# Fitting an antibody to the mixed surface of RsfS

How can a binder cover greasy side chains when charged ones lie right beside them? Burying the first kind is favorable, but stripping water from the second is costly unless a polar partner takes its place. This site on the bacterial ribosomal silencing factor RsfS poses that problem, mixing leucine, valine and aromatic rings with arginine and acidic residues.

Target sequence: MTSLELAQKAAAILDNKKADELKVLGIRELSVLADYFVLATGTSSTHVKALADELEFQLKETGTMPDHVEGYRSNSWILLDYGHVVIHVFTAEARRFYDLDRLWQDAENIELNFLSKAE

Starting antibody Fv: VH: EVQLVQSGAEVKKPGESLKISCKGSGYDFTDYHIGWVRQMPGKGLEWMGIIDIYDSFIRYSPSFQGQVTISADKSITTAYLQWSSLKASDTAMYYCARVPFGPSPEDPILWGQGTLVTVSS VL: DIVMTQTPLSSPVTLGQPASISCRSSQSLVYLYGTNRLSWLQQRPGQPPRLLIYEASNRASGVPDRFSGSGAGTDFTLKISRVEAEDVGVYYCMQDLAIPPTFGGGTKVEIK

In silico complex, binder last:
């Protein structure tokens, strides 16, 4: 599975579980540290945890394991690092405070292919 | 053993072409980026560009865009730096470096031994 | 581009005495999980660069305890607690947070 396919799959899983403010950012032109960031907002810390847990579960079912995870102590910002793709799930407050959208504002916004109800 | 082995020193005249190599061994070559670094005589280090070996995606530093060509051959685990027409100002030491992918502390940058390129008339 | 500024440019040191090298970046080098994308390299005369410190403070394999890195954000320091003859060379800081990666101008450590 390519890094783009992983990013799109992660975004689709998050959308199916009702995440808000979904973005896939192309990081590859800006840093060697990742190809894509996937950003999502949960409605509560409980929802953030549920989104992150579902991501890990579904990706594990396909043999995809994270290299590193952070944030499960507070569930205000959970980071799932799959190497080429890094997934960020925030509460709305945490998203505004840490402001990754602004820090990476020069990144390309990748179109979410599942929004067209691809067949 | 993990290592990067570069091709030998080159002595060239202005206007000649040149392709130098960097062979990686002891690891999965496609899992990493390879970067090229120039060091002019008596000067510091400067990145020229970087290639993602997995899909050959290349990013050049602005001052080197259009000046050199970076490429790789996965089948022989080798990256290349190439000039179509050398200038005397290309006289320098050239290093390749294995650049780790992702934010992992266990996988730091690794350097080749260097290739000295001398361009004089 | 992230500009990396090293001081001093030259550090003549008596054998057995400490040396301290400063590196300042034009913007924060903090990445995910609070990691600082700052490395220190050693280049002995006639040799390729050698990694000493990664992520600001972690010694690379085989690097003696007398080398230590510290700092965060935009300000970083490499210290050599007791300079030895084999420590002569040029030291560079490097960032790999953003493309292009960039180096400091170098600090020459020499025995006086």
């Amino acid at each position: 599975m390519t890094s783009l396919e992983l990013a799109q799959k992660a975004a689709a899983i998050l959308d199916n579980k009702k995440a808000d403010e979904l973005k896939v950012l192309g990081i590859r032109e800006l840093s060697v540290l990742a190809d894509y960031f996937v950003l999502a907002t949960g409605t509560s810390s409980t929802h953030v945890k549920a989104l992150a847990d579902e991501l890990e579960f579904q990706l594990k079912e396909t043999g995809t394991m994270p290299d590193h995870v952070e944030g499960y102590r507070s569930n205000s910002w959970i980071l799932l690092d799959y190497g080429h793709v890094v997934i960020h799930v925030f509460t709305a407050e945490a998203r505004r405070f840490y402001d990754l959208d602004r820090l990476w504002q020069d990144a390309e916004n990748i179109e979410l292919n599942f929004l067209s109800k691809a067949e | 053993e993990v290592q990067l082995v570069q091709s030998g020193a080159e002595v060239k005249k202005p206007g000649e072409s040149l392709k130098i190599s960097c062979k990686g061994s002891g690891y999965d070559f496609t899992d990493y980026h390879i970067g090229w670094v120039r060091q002019m005589p008596g000067k510091g280090l400067e990145w020229m560009g970087i290639i993602d070996i997995y899909d050959s995606f290349i990013r050049y530093s602005p001052s080197f865009q259009g000046q050199v060509t970076i490429s790789a051959d996965k089948s022989i685990t080798t990256a290349y730096l190439q000039w179509s027409s050398l200038k005397a100002s290309d006289t320098a030491m050239y290093y390749c470096a294995r650049v780790p992918f992702g934010p992992s502390p266990e996988d730091p940058i690794l350097w080749g031994q260097g290739t000295l390129v001398t361009v004089s008339s | 581009d992230i500009v990396m500024t090293q001081t001093p440019l030259s550090s003549p040191v008596t054998l057995g005495q400490p040396a301290s090298i400063s590196c300042r970046s034009s913007q924060s080098l903090v990445y995910l999980y609070g990691t600082n994308r700052l490395s220190w390299l050693q280049q002995r005369p006639g040799q390729p660069p050698r990694l000493l410190i990664y992520e600001a403070s972690n010694r690379a394999s085989g690097v003696p305890d007398r080398f230590s890195g510290s700092g965060a954000g935009t300000d970083f320091t490499l210290k050599i607690s007791r300079v030895e003859a084999e420590d002569v060379g040029v030291y560079y800081c490097m960032q790999d947070l953003a493309i292009p990666p960039t180096f400091g101008g170098g600090t020459k450590v020499e025995i006086k």

Every structure and binding verdict here comes from computational prediction rather than measurement. Numbering is sequential along each chain. Binder residues carry VH or VL, and residues without a chain label belong to the target. Each candidate was built on the best design so far.

## 1. VH R59Y/VL L32V

This mutant was predicted to bind far less avidly than the starting design. VH R59 had hydrogen-bonded to the backbone of target R28, while VL L32 had rested against L79, V86 and H88. No reliable pose emerged, so the damage could not be traced to either mutation.

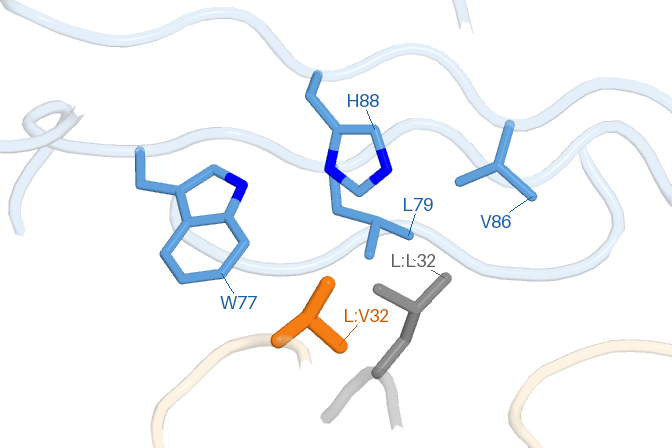
VL L32V near target W77, L79, V86 and H88, with the old side chain gray, the new one orange and target residues blue. Throughout, dashed lines are the polar contacts of just the one model drawn; the text goes by what most predictions agree on, which may be fewer bonds.

## 2. VL Y31H

VL Y31H destabilized the modelled complex. The tyrosine, in CDR-L1, had lain against a hydrophobic cluster of target L33, F37 and W104. Smaller, more polar histidine probably covered that cluster less well, although its placement was too uncertain to tell.

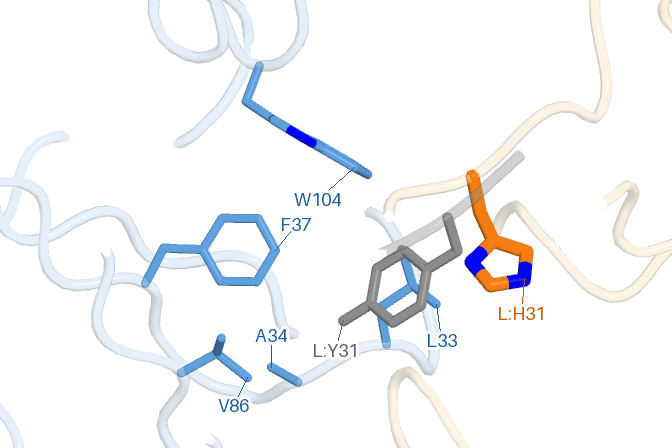
VL Y31H beside target L33, F37 and W104.

## 3. VH G102M/VL L32I

With this pair, binding was expected to decrease. VL I32 kept the leucine's partners and added F37. In CDR-H3, however, VH M102 lost the glycine's backbone hydrogen bond to target L33 and only grazed D81, while VH P103 came away from D81. The loop may have needed glycine's flexibility, but neither mutation was tested alone.

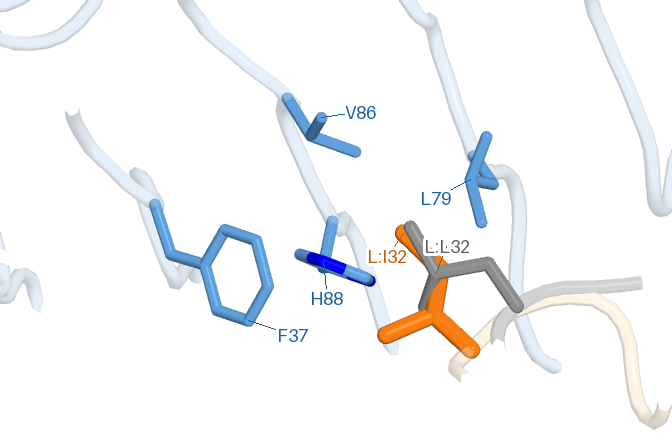
VL L32I among target F37, L79, V86 and H88.

## 4. VH D55N/VL Y31T

In the prediction, this binder held the target much less firmly. Asparagine removed the charge behind the salt bridge from VH D55 to R28, and threonine removed the ring that had covered target L33, F37 and W104. Either loss could have mattered, and there was no trustworthy pose to inspect.

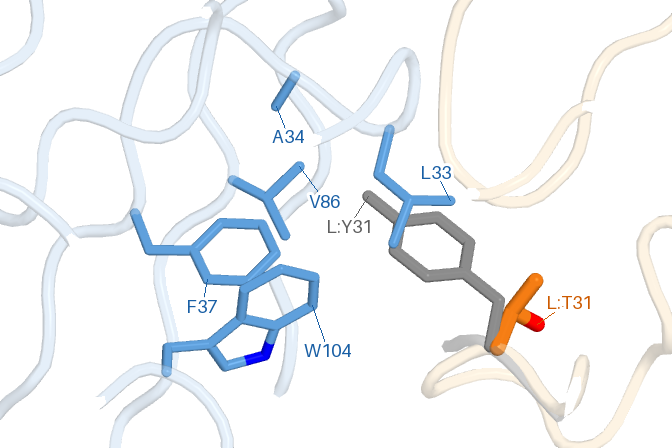
VL Y31T beside target L33, F37 and W104.

## 5. VH F57Y/VL R37K

After these mutations, looser binding was predicted. VH Y57 stayed against R28 and added packing and a hydrogen bond with E29, while VL K37 touched target L33 as the arginine had. These contacts did not explain the decline.

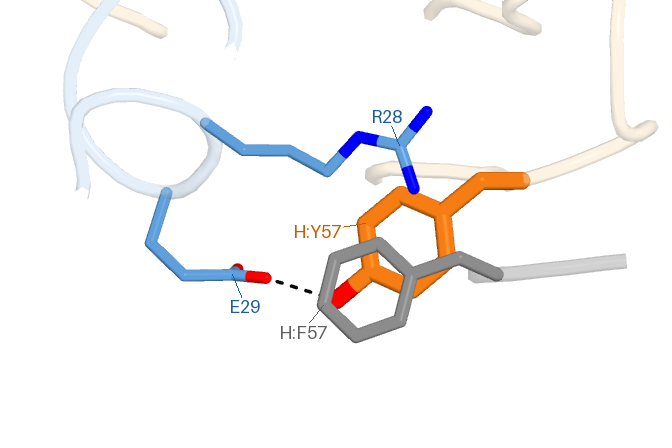
VH F57Y next to target R28 and E29.

## 6. VH S104R/VL I99L

This mutant was predicted to bind more avidly, replacing the starting design as the best design so far. In CDR-L3, VL L99 preserved the backbone hydrogen bond to L30 and the packing along L30, S31 and V32. VH R104 brushed D67, where serine had had no lasting partner, while VH G102 lost its bond to target L33 and VH P103 left D81. A better leucine fit or attraction between arginine and the acidic surface might have helped. Both mutations were carried forward.

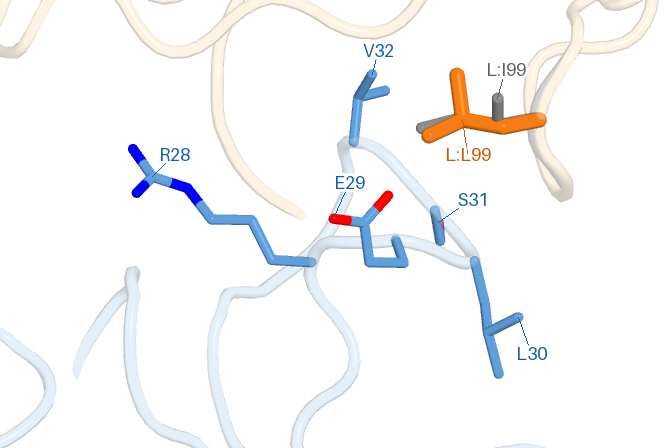
VL I99L along the target loop from R28 to V32.

## 7. VH H33M/VL A98F

These mutations left the computed stability of the complex about unchanged and were not kept. Both positions had been at the fringe of contact. Now VH M33 packed against V32 and VL F98 against L103 and W104, while VL L32 slipped off F37. The extra hydrophobic contact brought no net benefit, though one mutation might have masked the other.

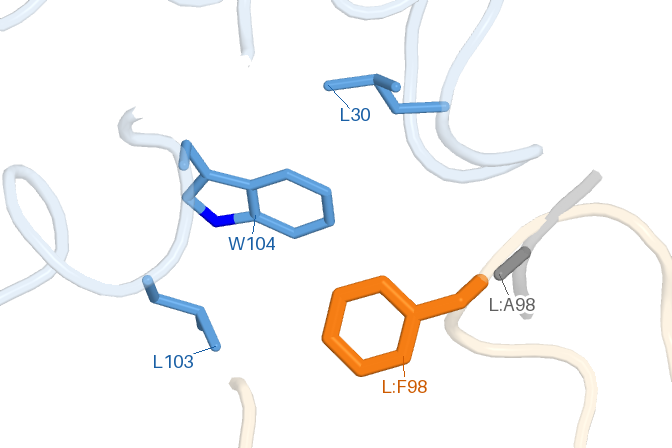
VL A98F near target L30, L103 and W104.

## 8. VL L32S/L99I

Binding was expected to fall relative to the best design so far. Restoring VL I99 changed none of that position's contacts. VL S32 hydrogen-bonded to E70 and touched W77 and L79, but gave up F37, V86 and H88, and neighboring VL Y33 lost much of its packing. Serine was plausibly too small and polar for this patch, although the reversion may also have contributed.

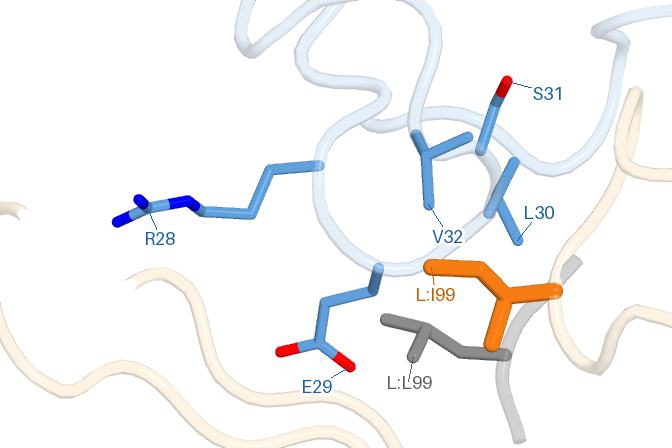
VL L99I beside target L30, S31 and V32.

## 9. VH R59W

With VH R59W, the modelled grip on the target was far weaker. The CDR-H2 arginine had packed against R28 and hydrogen-bonded to its backbone, whereas tryptophan found no stable contact. New packing elsewhere, against V32 and D81, did not compensate. Arginine's reach and hydrogen bonding apparently outweighed the cost of sitting near another positive charge.

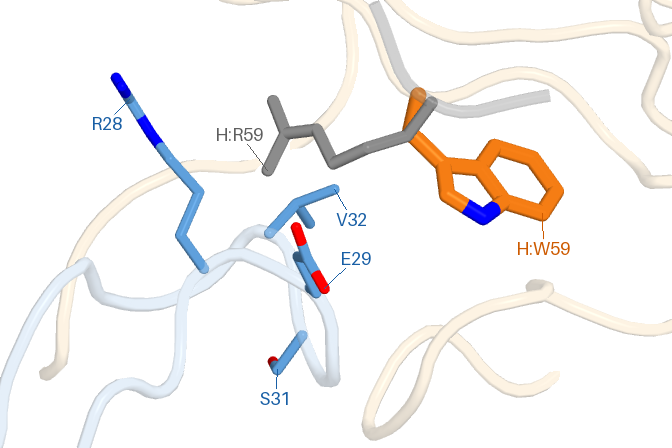
VH R59W near target R28, E29, S31 and V32.

## 10. VL Y33E

After VL Y33E, the binder was predicted to bind much as before, and the tyrosine stayed. Its ring had contacted H68, E70, L79 and D81, with a hydrogen bond to D81. Glutamate instead lay against target Y98, while VH F101 and VH G102 gained contacts with V32. A shift in pose may have offset the lost interactions.

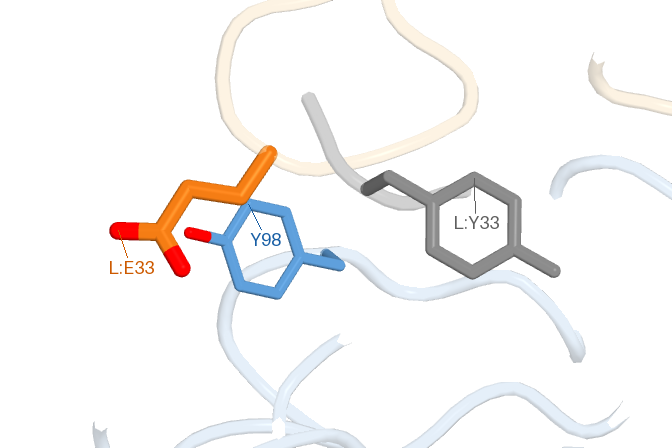
VL Y33E near target Y98, with the old binder laid onto the new pose.

## 11. VL A98K

The VL A98K mutant was expected to bind more avidly and became the best design so far. Alanine had only skimmed L30, but lysine reached W104. VL L97 also settled against W104 and VH I50 against V32, although VL L32 left F37. Lysine's long hydrocarbon stem can lie on an indole ring while its charged tip stays in water. That may have suited this spot, though phenylalanine had also reached W104 and was never tested alone.

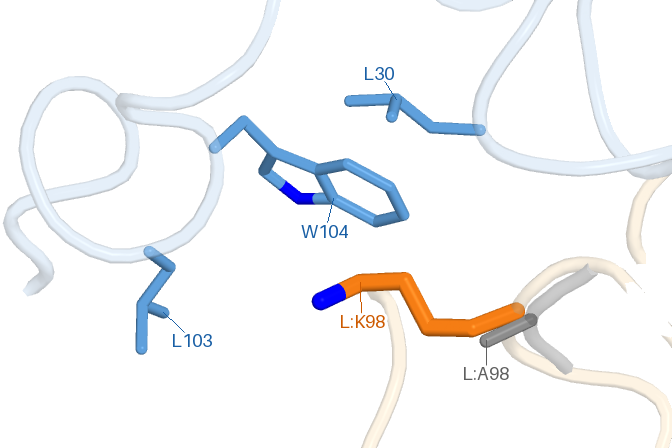
VL A98K near target L30, L103 and W104.

## 12. VL D96Y/L99F

This pair strongly destabilized the predicted complex. VL F99 retained the backbone bond and packing with L30 but lost S31 and V32. VL Y96, like the aspartate before it, made only glancing contact. The added rings may have fitted CDR-L3 poorly, but their effects could not be separated.

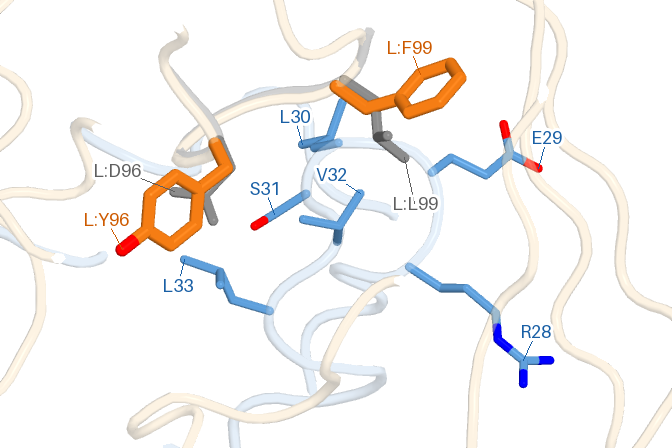
VL D96Y/L99F along the target loop from R28 to L33.

## 13. VH H33V

With VH H33V, binding was expected to drop sharply. The CDR-H1 histidine had just grazed V32, and valine had no persistent contact. Elsewhere, VH R104 even gained a salt bridge to E70. The contacts did not account for so large a loss; perhaps β-branched valine disturbed the surrounding loops.

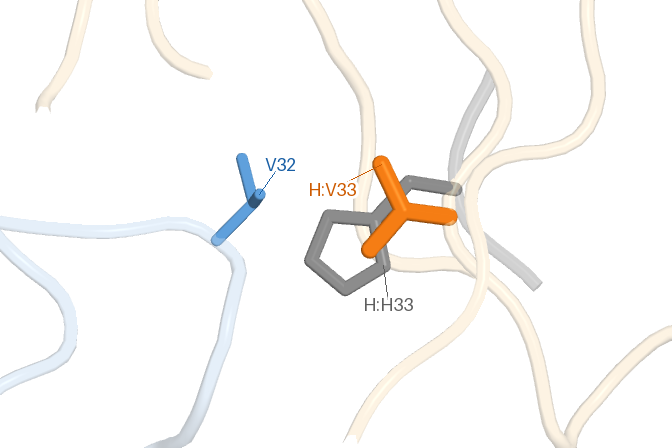
VH H33V near target V32.

## 14. VH G102T/VL V30F

This binder held the target less firmly in the model. VH G102 had lightly touched target V32 and L33, and threonine lost even that. Neither valine nor phenylalanine at VL position 30 engaged the target, but adjacent VL Y31 lost W104. Either mutation could have acted indirectly, through loop shape.

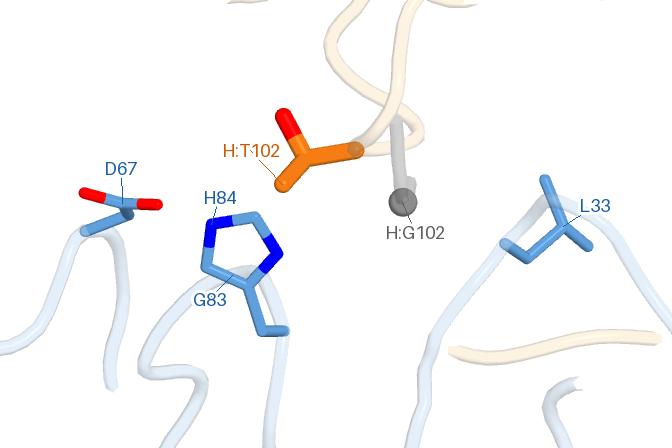
VH G102T with target L33, D67, G83 and H84.

## 15. VH H33Q/VL G34T

After these mutations, the prediction was for looser binding. VH Q33 turned a marginal contact into a hydrogen bond to the backbone of V32, and VL T34 brushed E70, where glycine had had no steady partner. Meanwhile VH I50 lost V32, and VL Y33 traded E70 and L79 for Y98. The displaced packing may have cost more than the new bond returned.

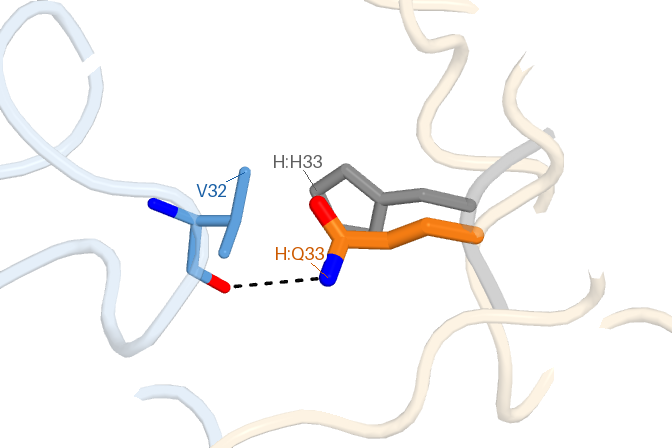
VH H33Q beside target V32.

## 16. VH G102L/VL L99Y

This mutant was predicted to bind far less avidly. VH L102 exchanged glycine's light contact with target V32 and L33 for an equally faint one with D81. VL Y99 kept the backbone bond to L30 but stopped packing against S31. Excess bulk at either position was a plausible cause, consistent with the earlier candidates.

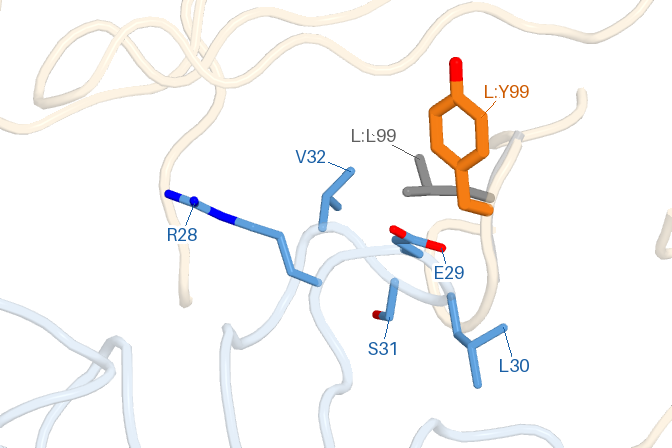
VL L99Y beside target L30, S31 and V32.

## 17. VH I50M/P103Y

VH I50M/P103Y stabilized the modelled complex, and both mutations were kept. VH M50 packed against V32 as isoleucine had. Where proline had met only D81, VH Y103 spread across H68, E70, L79 and D81 and hydrogen-bonded to D81 through its backbone. VH H33 gained a hydrogen bond to the backbone of V32, and VH D52 one to H84. Tyrosine's broad ring and polar tip seemed suited to this mixed surface, though methionine may have shared the credit.

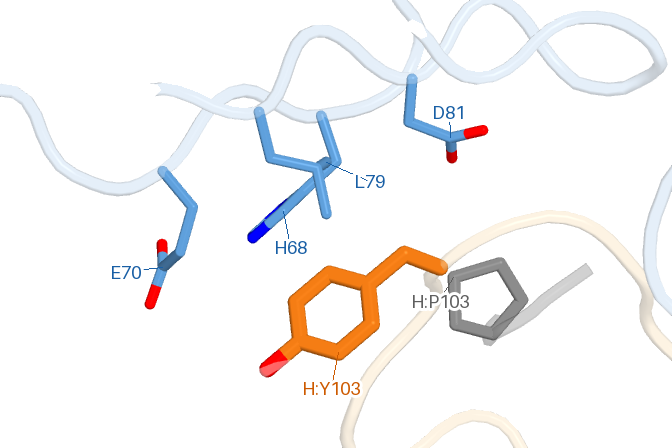
VH P103Y with target H68, E70, L79 and D81.

## The resulting design

Candidate 17 was the best overall, with far better predicted binding than the start. It carried VH I50M/P103Y/S104R and VL A98K/I99L.

Final sequence: VH: EVQLVQSGAEVKKPGESLKISCKGSGYDFTDYHIGWVRQMPGKGLEWMGMIDIYDSFIRYSPSFQGQVTISADKSITTAYLQWSSLKASDTAMYYCARVPFGYRPEDPILWGQGTLVTVSS VL: DIVMTQTPLSSPVTLGQPASISCRSSQSLVYLYGTNRLSWLQQRPGQPPRLLIYEASNRASGVPDRFSGSGAGTDFTLKISRVEAEDVGVYYCMQDLKLPPTFGGGTKVEIK

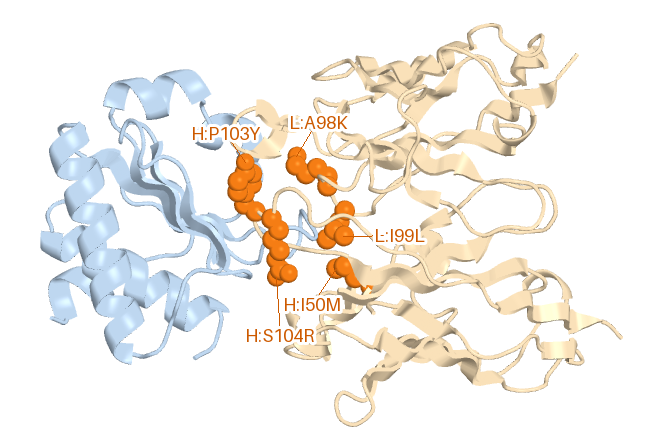
The final complex, with the target pale blue, the binder pale orange and side chains that differ from the start as orange spheres.

## What RsfS wants from a binder

The predictions favored a binder that gripped the target loop from R28 to L33 by its backbone as well as its side chains. In the final model, VH H33, VH R59, VH G102, VL L97 and VL L99 made hydrogen bonds along it. Acidic VH D52 and VH D55 paired with R28, while hydrophobic VH M50 and VL L99 covered V32.

Around that loop, they favored tyrosine at VL 31 against target L33, F37 and W104, leucine at VL 32 near L79 and H88, and the long lysine at VL 98 against W104. The mixed surface around E70 and D81 accommodated tyrosine at VH 103, with arginine beside it at VH 104. Of the retained mutations, only VL A98K was tested alone.

The clearest things to avoid were VH R59W, VH H33V and VL Y31H, each of which weakened predicted binding by itself. Paired mutations also argued, less directly, against replacing VH G102, shrinking VL L32 or placing an aromatic ring at VL 99. Added contacts alone were a poor guide, since several candidates gained a hydrogen bond or salt bridge and were still predicted to bind more weakly.